# Mutating a nanobody against a Paracholeplasma flavin reductase-like protein

The target, a flavin reductase like domain-containing protein from Paracholeplasma: MTQLHTKSLTDREIYKLLIGSILPRPVALITTLNENKTTNAAPFSYVNIVSSSPAIISLSVKRKNHEPKDTARNILREKSFVLHVVDESYLEDANKTSKPLPYGKSEITNSKLTLIDSSLISTKSIKEAKIRMEIKLYAYLPIEKDNQIETDFFLGEVVMFHIEEGLLKDGKINKDLLKPIGRLAGNDYTTLGTTITIEREN

The starting nanobody, numbered sequentially along its chain: QVQLVESGGGLVQVGGSLRLSCVVSGSISGPNFLGWYRQAPGKRREMVADIDDLGYPNYAGSVKGRFTISRDNAKKTSYLQMNNVKPEDTGVYYCRLYSSGDYWGQGTQVTVSS

Structure prediction before any mutation:
């Protein structure tokens, strides 16, 4: 058993151990509203379920050079965002949104993704996503090291689900039709592999 | 029932200072943001600054470095210190409590004159 005290590791070594140990990770395409009312879009894999009552998800947005990303700035200002489940059908276009653009230009115009209006919030949604969640900010916690913010951590309350016709049956999402993507270390992604079912007696 | 009452608005000269206060009556529970929005004639209401219950502030780019937000949780009060004001800062300033509910004050006028 290899033992590594975190104080003996660099930030990059810790990062590699985290992303190489916690996988596959869900991938979400997050849309937010810019101050000039254009739509920002970027993919994230530090996303998870936190609670079903209230309906809460978590989103961690790592800072670059101690500065918040546009996604984090927009969430703190607008108190809302849309989470899109990334699936095989639009993964490549979702990845194109990770390229920064000059302010006033939408990442969507450099991709095949289509903006549509959301139902409850002002932030626009992505038509191509089979599952979209309109989210209101529930809580924010900056994660600090050495008196500098390194990560903006958000809890978001899901206020609306949009689910593609045929995906929802008897209250269950059909994972084989959804075809979700998992993030691995590096630039690797995985699809759903063989399903293992374990029956459990109470 | 939650109610918000703003005070401290008025006339201020360009380059001057003004301090706004917002007092919340009623219960505040859970994670929340207490802050200030403004609306100039013919424009949409825009965020100016807010501060969460843990004391972390957030500012619109147009006021960063000039305005300071603070809150006193014991008094359920938010303060907006407006320094080096500009004509563009003219408008009605509304207090907002964002939590599980979303509450707004009636607004207080700030007018920046030369």
């Amino acid at each position: 058993m290899t033992q590594l005290h975190t104080k003996s590791l660099t930030d990059r070594e810790i990062y590699k151990l985290l992303i190489g140990s916690i996988l596959p990770r869900p991938v979400a395409l997050i849309t937010t509203l810019n101050e000039n009312k254009t739509t920002n879009a970027a993919p994230f894999s530090y996303v998870n379920i936190v609670s079903s009552s209230p309906a809460i998800i978590s989103l961690s947005v790592k800072r670059k050079n101690h500065e918040p990303k546009d996604t984090a700035r927009n969430i703190l200002r607008e108190k809302s965002f849309v989470l899109h489940v990334v699936d095989e059908s639009y993964l490549e276009d979702a990845n194109k949104t990770s390229k920064p653009l000059p302010y006033g230009k939408s990442e969507i115009t450099n991709s095949k993704l289509t903006l549509i209006d959301s139902s409850l919030i002002s932030t626009k949604s992505i038509k191509e996503a089979k599952i979209r969640m309109e989210i209101k900010l529930y809580a924010y916690l900056p994660i600090e090291k050495d008196n500098q913010i390194e990560t903006d951590f958000f809890l978001g309350e899901v206020v609306m689900f949009h689910i593609e016709e045929g995906l929802l049956k008897d209250g269950k999402i059909n994972k084989d039709l959804l075809k979700p993507i998992g993030r691995l270390a590096g630039n690797d992604y995985t699809t759903l592999g063989t399903t293992i079912t374990i029956e459990r007696e109470n | 029932q939650v109610q918000l009452v703003e005070s401290g608005g008025g006339l201020v000269q360009v380059g001057g200072s003004l301090r706004l206060s917002c007092v919340v009556s009623g219960s505040i529970s859970g994670p929340n943001f207490l802050g200030w929005y403004r609306q100039a004639p013919g424009k949409r209401r825009e965020m100016v600054a807010d501060i969460d219950d843990l004391g972390y502030p957030n500012y619109a780019g147009s006021v960063k470095g000039r305005f300071t937000i603070s809150r006193d949780n014991a008094k359920k009060t938010s303060y907006l210190q407006m320094n080096n004001v500009k004509p563009e800062d003219t408008g009605v300033y509304y207090c907002r409590l964002y939590s599980s509910g979303d509450y707004w004050g009636q607004g207080t006028q700030v007018t920046v004159s030369s």

Every structure and binding effect described here is a computational prediction, not a measurement.

1. With Y98→F + S100→R, both in CDR3, the nanobody is predicted to bind better than the starting design. F98 still rests against target K79 but, lacking a hydroxyl, gives up the tyrosine's hydrogen bonds to the backbone of target K79 and L137. Where S100 has no steady contact, the long, positive R100 lies against target Y138 and forms a salt bridge with E157. That plausibly outweighs the loss, and both mutations are carried forward.

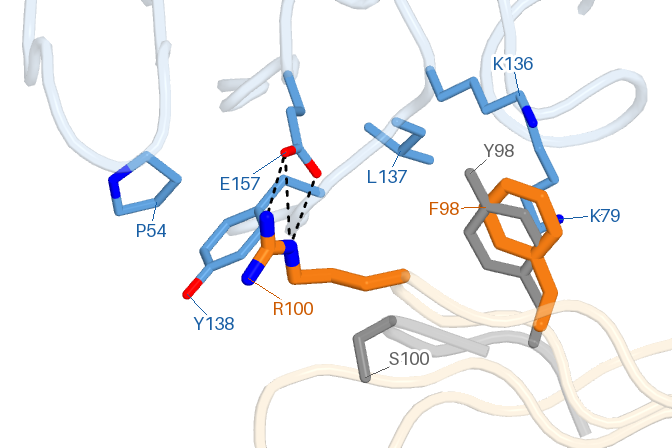
Y98→F + S100→R near target K79, L137, Y138 and E157, with old side chains gray, new ones orange and target residues blue. Here and below, any dashes link polar atoms that lie close in one sampled model; a bond that most other predictions lack is treated as absent in the text.

2. Set against the best design so far, the F33→N + D50→T variant is predicted to bind far more weakly. In CDR1, F33 lies against target K79, L137 and Y140, while D50 in CDR2 forms a salt bridge with K79. The variant lacks both the ring and the charge, and cannot be placed reliably on the target. Either loss could be responsible.

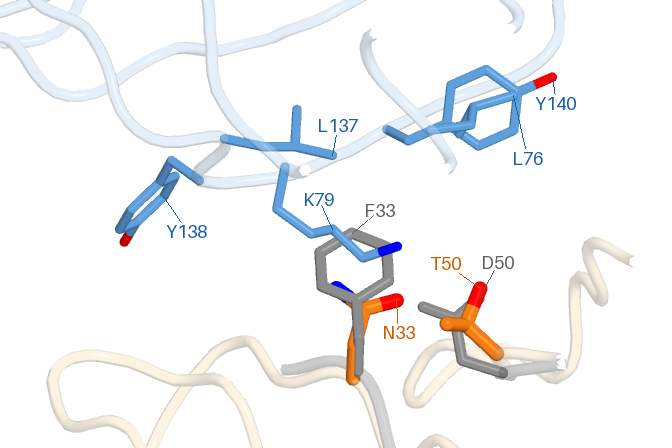
F33→N + D50→T overlaid on the earlier pose, near target K79, L137 and Y140.

3. The D50→L + F98→W variant binds much less strongly in the model, with no dependable pose. Leucine cannot pair with the charge of target K79, and tryptophan may be too bulky for the place F98 occupies against that same lysine.

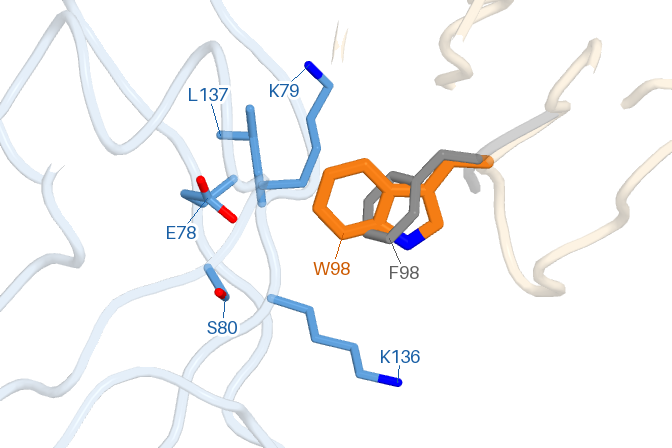
F98→W overlaid on the earlier pose, near target K79, K136 and L137.

4. D53→N + F98→Y is predicted to enhance affinity. Binder residue 53, in CDR2, has no lasting target contact in either form. The restored tyrosine hydrogen-bonds to the backbone of target K79 and L137 again and lies against both residues. Its hydroxyl is the likelier source of the gain, although removing the charge at 53 may contribute. Both mutations are kept.

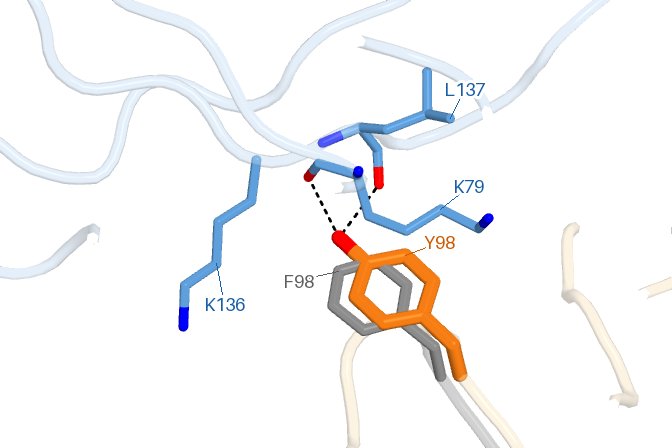
F98→Y beside target K79, K136 and L137.

5. The Y56→L + R100→H variant is expected to lose a great deal of affinity. In CDR2, Y56 lies against target Y140 and P142, whereas leucine reaches only P142. H100 still meets target Y138, but this shorter, mostly neutral side chain makes no salt bridge with E157. Both changes thin the interface, and their effects cannot be separated.

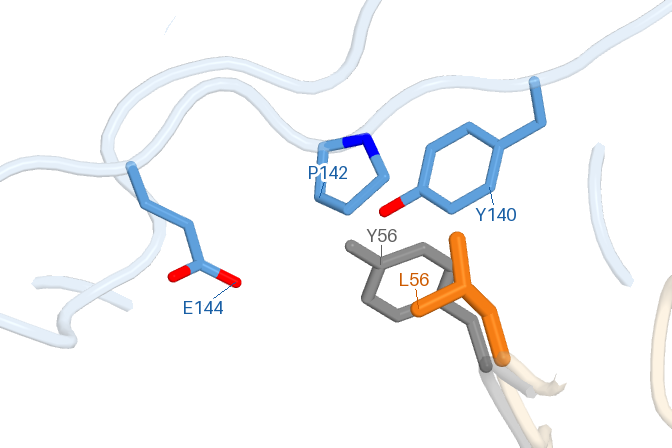
Y56→L beside target Y140, P142 and E144.

6. Built from the best design so far, the D50→W variant is by far the weaker predicted binder, and its position on the target is uncertain. This mutation stands alone, so the cost belongs to position 50. A large neutral ring replaces the salt-bridge partner of target K79, so lost charge, crowding or both may be to blame.

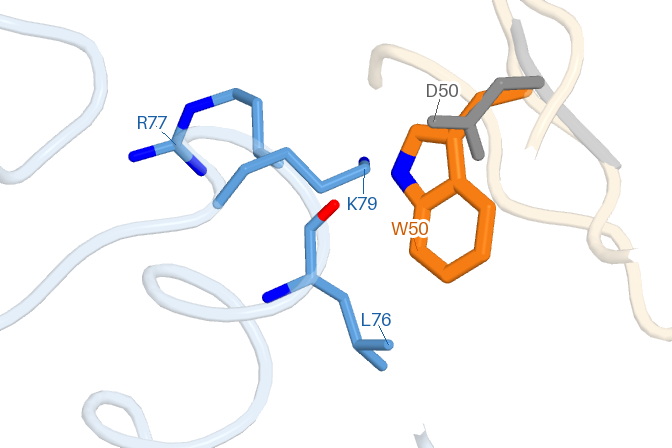
D50→W overlaid on the earlier pose, near target L76, R77 and K79.

7. With F33→L + N58→S, the nanobody ends up binding far worse in the prediction, which yields no trustworthy pose. F33 sits against target K79 and L137, while N58 in CDR2 only grazes L76 and R77. That makes the loss of the ring the stronger suspect, even though leucine is also hydrophobic.

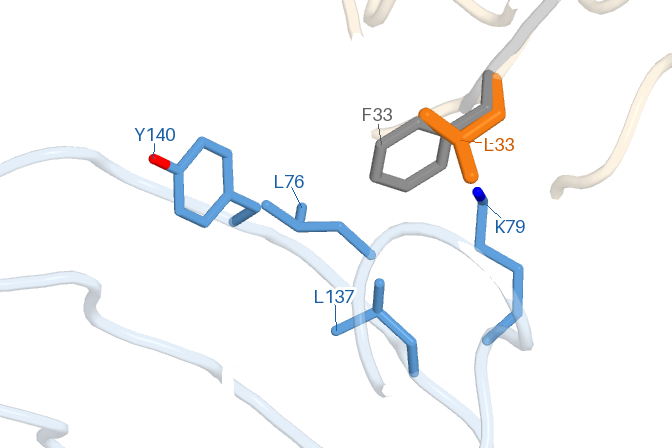
F33→L overlaid on the earlier pose, near target K79, L137 and Y140.

8. Next to the best design so far, the D50→G + Y56→H variant is computed to bind far more weakly and has no clear docking position. Glycine removes the salt bridge to target K79, and histidine offers a smaller, more polar ring to Y140 and P142. Glycine adds no bulk, so crowding seems unlikely to explain every loss involving position 50.

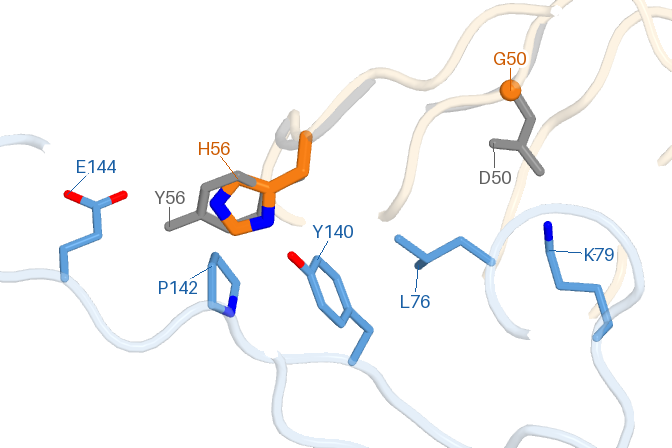
D50→G + Y56→H overlaid on the earlier pose, near target K79, Y140 and P142.

9. The Y56→W + N58→G variant binds less strongly in the model. Tryptophan stays on target P142 and reaches E144 and I149 but leaves Y140, while glycine gives up the light touch of N58 on target L76 and R77. The larger ring's wider reach brings no net benefit in this pairing, and glycine may also loosen the binder's backbone.

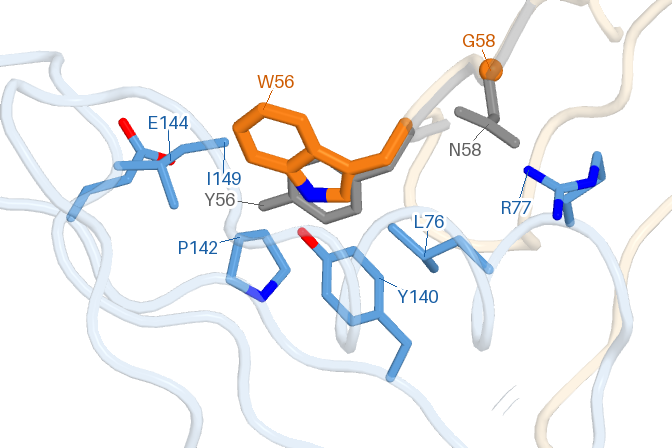
Y56→W + N58→G among target L76, R77, Y140, P142, E144 and I149.

10. Y98→D + R100→N is predicted to reduce affinity sharply, leaving no credible pose. Aspartate might seem a good partner for target K79, but it lacks the ring and the reach that let Y98 contact K79 and L137 and bond to their backbone. Asparagine, being neutral, cannot replace the salt bridge from R100 to target E157.

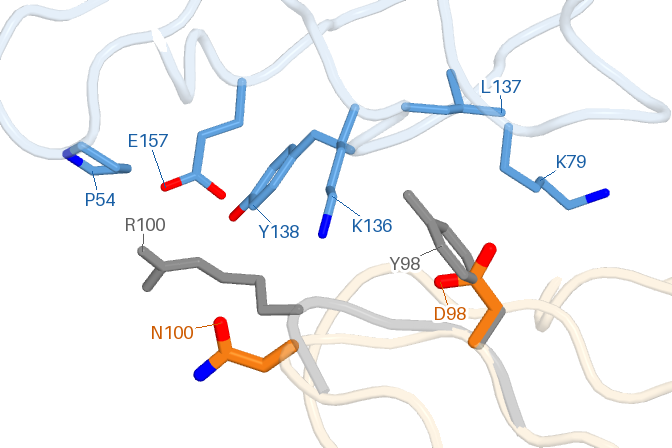
Y98→D + R100→N overlaid on the earlier pose, near target K79, L137, Y138 and E157.

11. The N58→H + Y98→Q variant is expected to lose much of its affinity. H58 settles against target L76, and elsewhere binder F33 picks up target A139 and binder Y56 picks up I149. However, Q98 only brushes target K79, with none of the tyrosine's backbone hydrogen bonds or its contact with L137. The added contacts apparently cannot replace a well-seated ring.

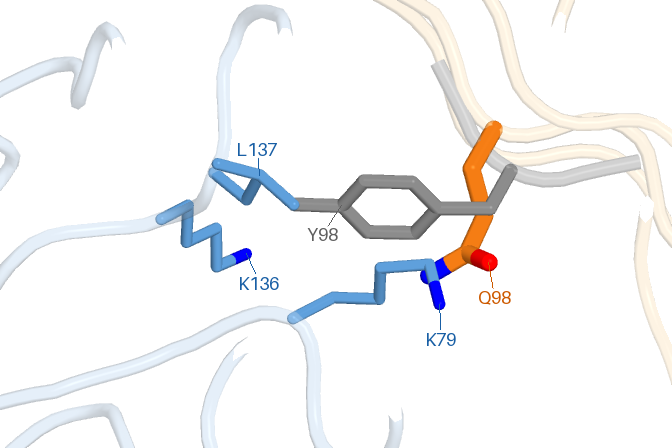
Y98→Q beside target K79, K136 and L137.

12. Built from the best design so far, the D52→N variant is by far the stronger predicted binder. In CDR2, D52 hardly meets target Y140, whereas N52 hydrogen-bonds to its backbone. The side chains are nearly the same size, but the amide can donate a hydrogen bond, which a charged carboxylate cannot, and it is less costly to shield from water. Either property could explain the gain, and N52 is carried forward.

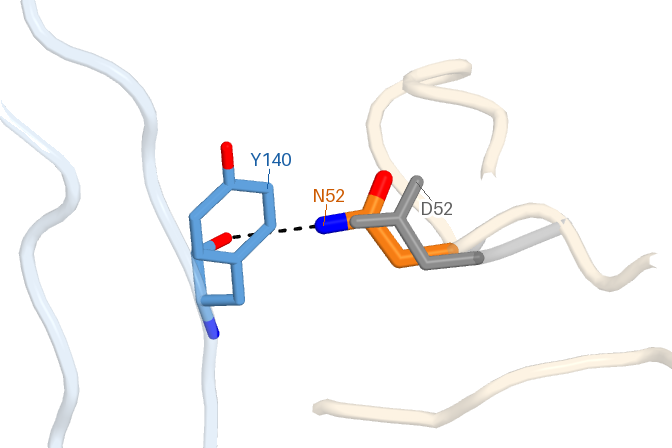
D52→N beside target Y140.

13. With D50→Q + L54→Y, the nanobody ends up with far worse predicted binding and no settled pose. Glutamine is polar but cannot form a salt bridge with target K79. L54, in CDR2, only skims target Y140 and L141, and the effect of a ring there cannot be told apart from the loss of D50.

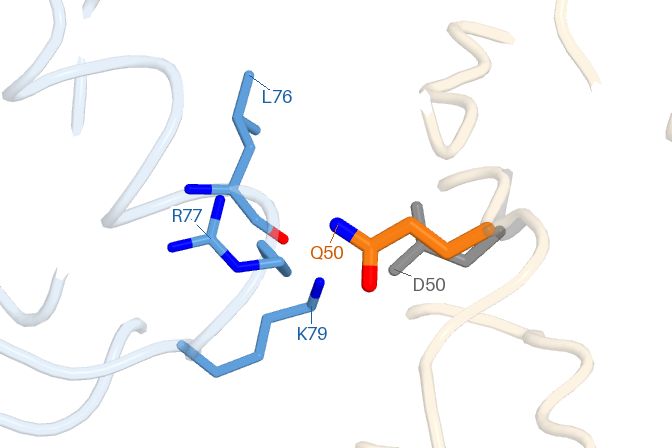
D50→Q overlaid on the earlier pose, near target L76, R77 and K79.

14. The N58→Y variant and the best design so far are predicted to bind about equally. N58 rests on target L76, while tyrosine also reaches R73 and R77 and hydrogen-bonds to R77. Binder F33 gains contact with target Y140 as well. The contacts do not explain why this brings no advantage, and N58 stays.

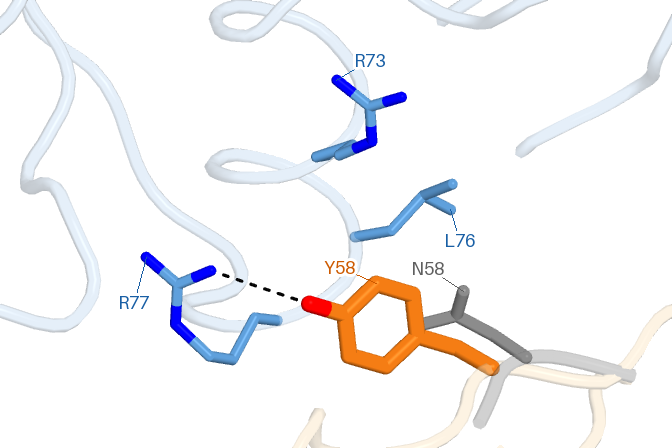
N58→Y beside target R73, L76 and R77.

15. The F33→V variant binds much less strongly in the model. Valine keeps the contact with target K79 but loses L137. This lone mutation suggests that a small hydrophobic side chain cannot span both residues as the ring does.

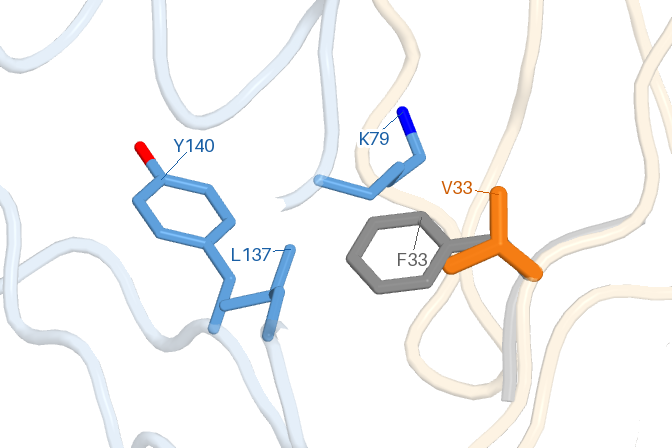
F33→V beside target K79, L137 and Y140.

16. F33→I is predicted to reduce affinity, though less severely than valine. Isoleucine likewise touches target K79 and misses L137. Its extra carbon may fill a little more of the space, without matching the broad, flat face of phenylalanine.

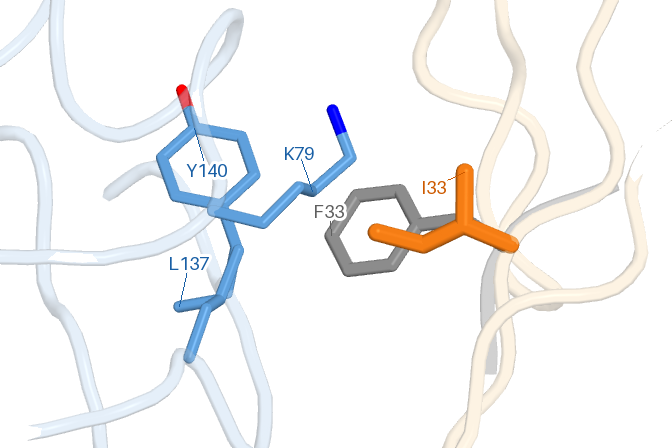
F33→I beside target K79, L137 and Y140.

17. The Y56→M + R100→Y variant is expected to lose affinity by a wide margin. Methionine adds target Y140 and I149 to the contact with P142, and binder L54 now meets P142 too. Y100 stays against target Y138 but has no salt bridge to E157. The losses spread further: binder P31 leaves target Y138, and the hydrogen bonds from binder N52 and Y98 to the backbone of target Y140 and K79, respectively, disappear. The nanobody seems to shift, trading specific polar bonds for loose hydrophobic contact.

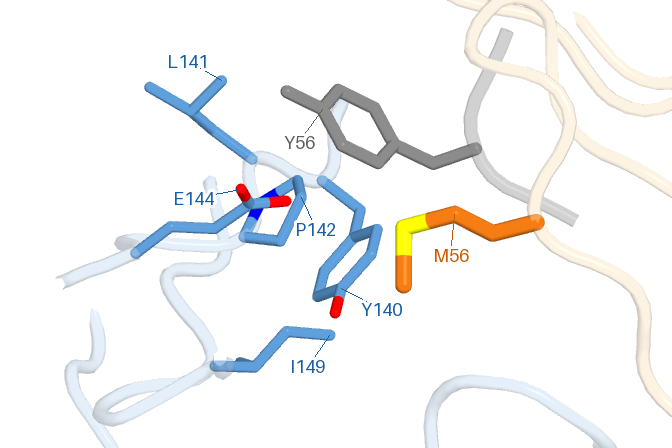
Y56→M beside target Y140, P142 and I149.

The best design overall is variant 12, which carries D52→N + D53→N + S100→R relative to the start. It has a confidently modelled interface and is predicted to bind far better than the starting nanobody.

Its sequence: QVQLVESGGGLVQVGGSLRLSCVVSGSISGPNFLGWYRQAPGKRREMVADINNLGYPNYAGSVKGRFTISRDNAKKTSYLQMNNVKPEDTGVYYCRLYSRGDYWGQGTQVTVSS

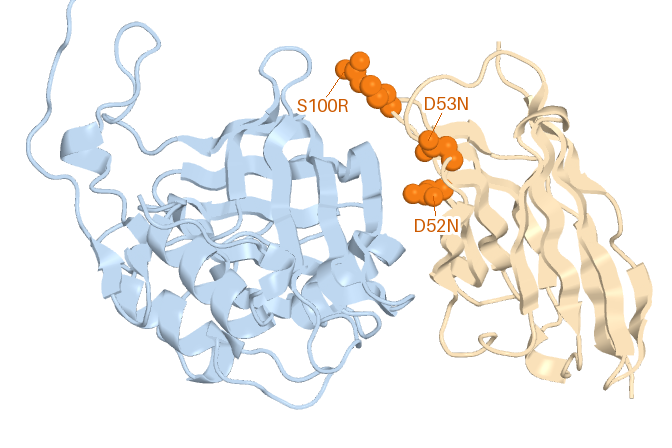
The final complex, with the target pale blue, the nanobody pale orange and the side chains that differ from the start as orange spheres.

The predictions favor a binder that surrounds target K79 with a negative charge and aromatic rings. D50 supplies the salt bridge, F33 spans K79 and L137, and Y98 contacts both while hydrogen-bonding to their backbone. Along the same target strand as L137, they favor a neutral amide at binder position 52 for the backbone of Y140, and a long, positive side chain at 100 to lie against Y138 and pair with nearby E157. The support for N52 is direct, while that for R100 comes from paired mutations.

Around this core, binder P31 meets target Y138 and A139, Y56 covers P142, and the framework residue M47 rests on R77. No variant replacing Y56 improves the prediction, though each carries a second mutation. Binder position 58, by target L76, accepts asparagine or tyrosine about equally.

The changes to avoid, by these predictions, are removing the charge at binder position 50 or 100, replacing the ring at 33 with an aliphatic side chain, and putting a non-aromatic polar residue at 98. Extra contacts at the edge of the site do not appear to compensate for losing these interactions.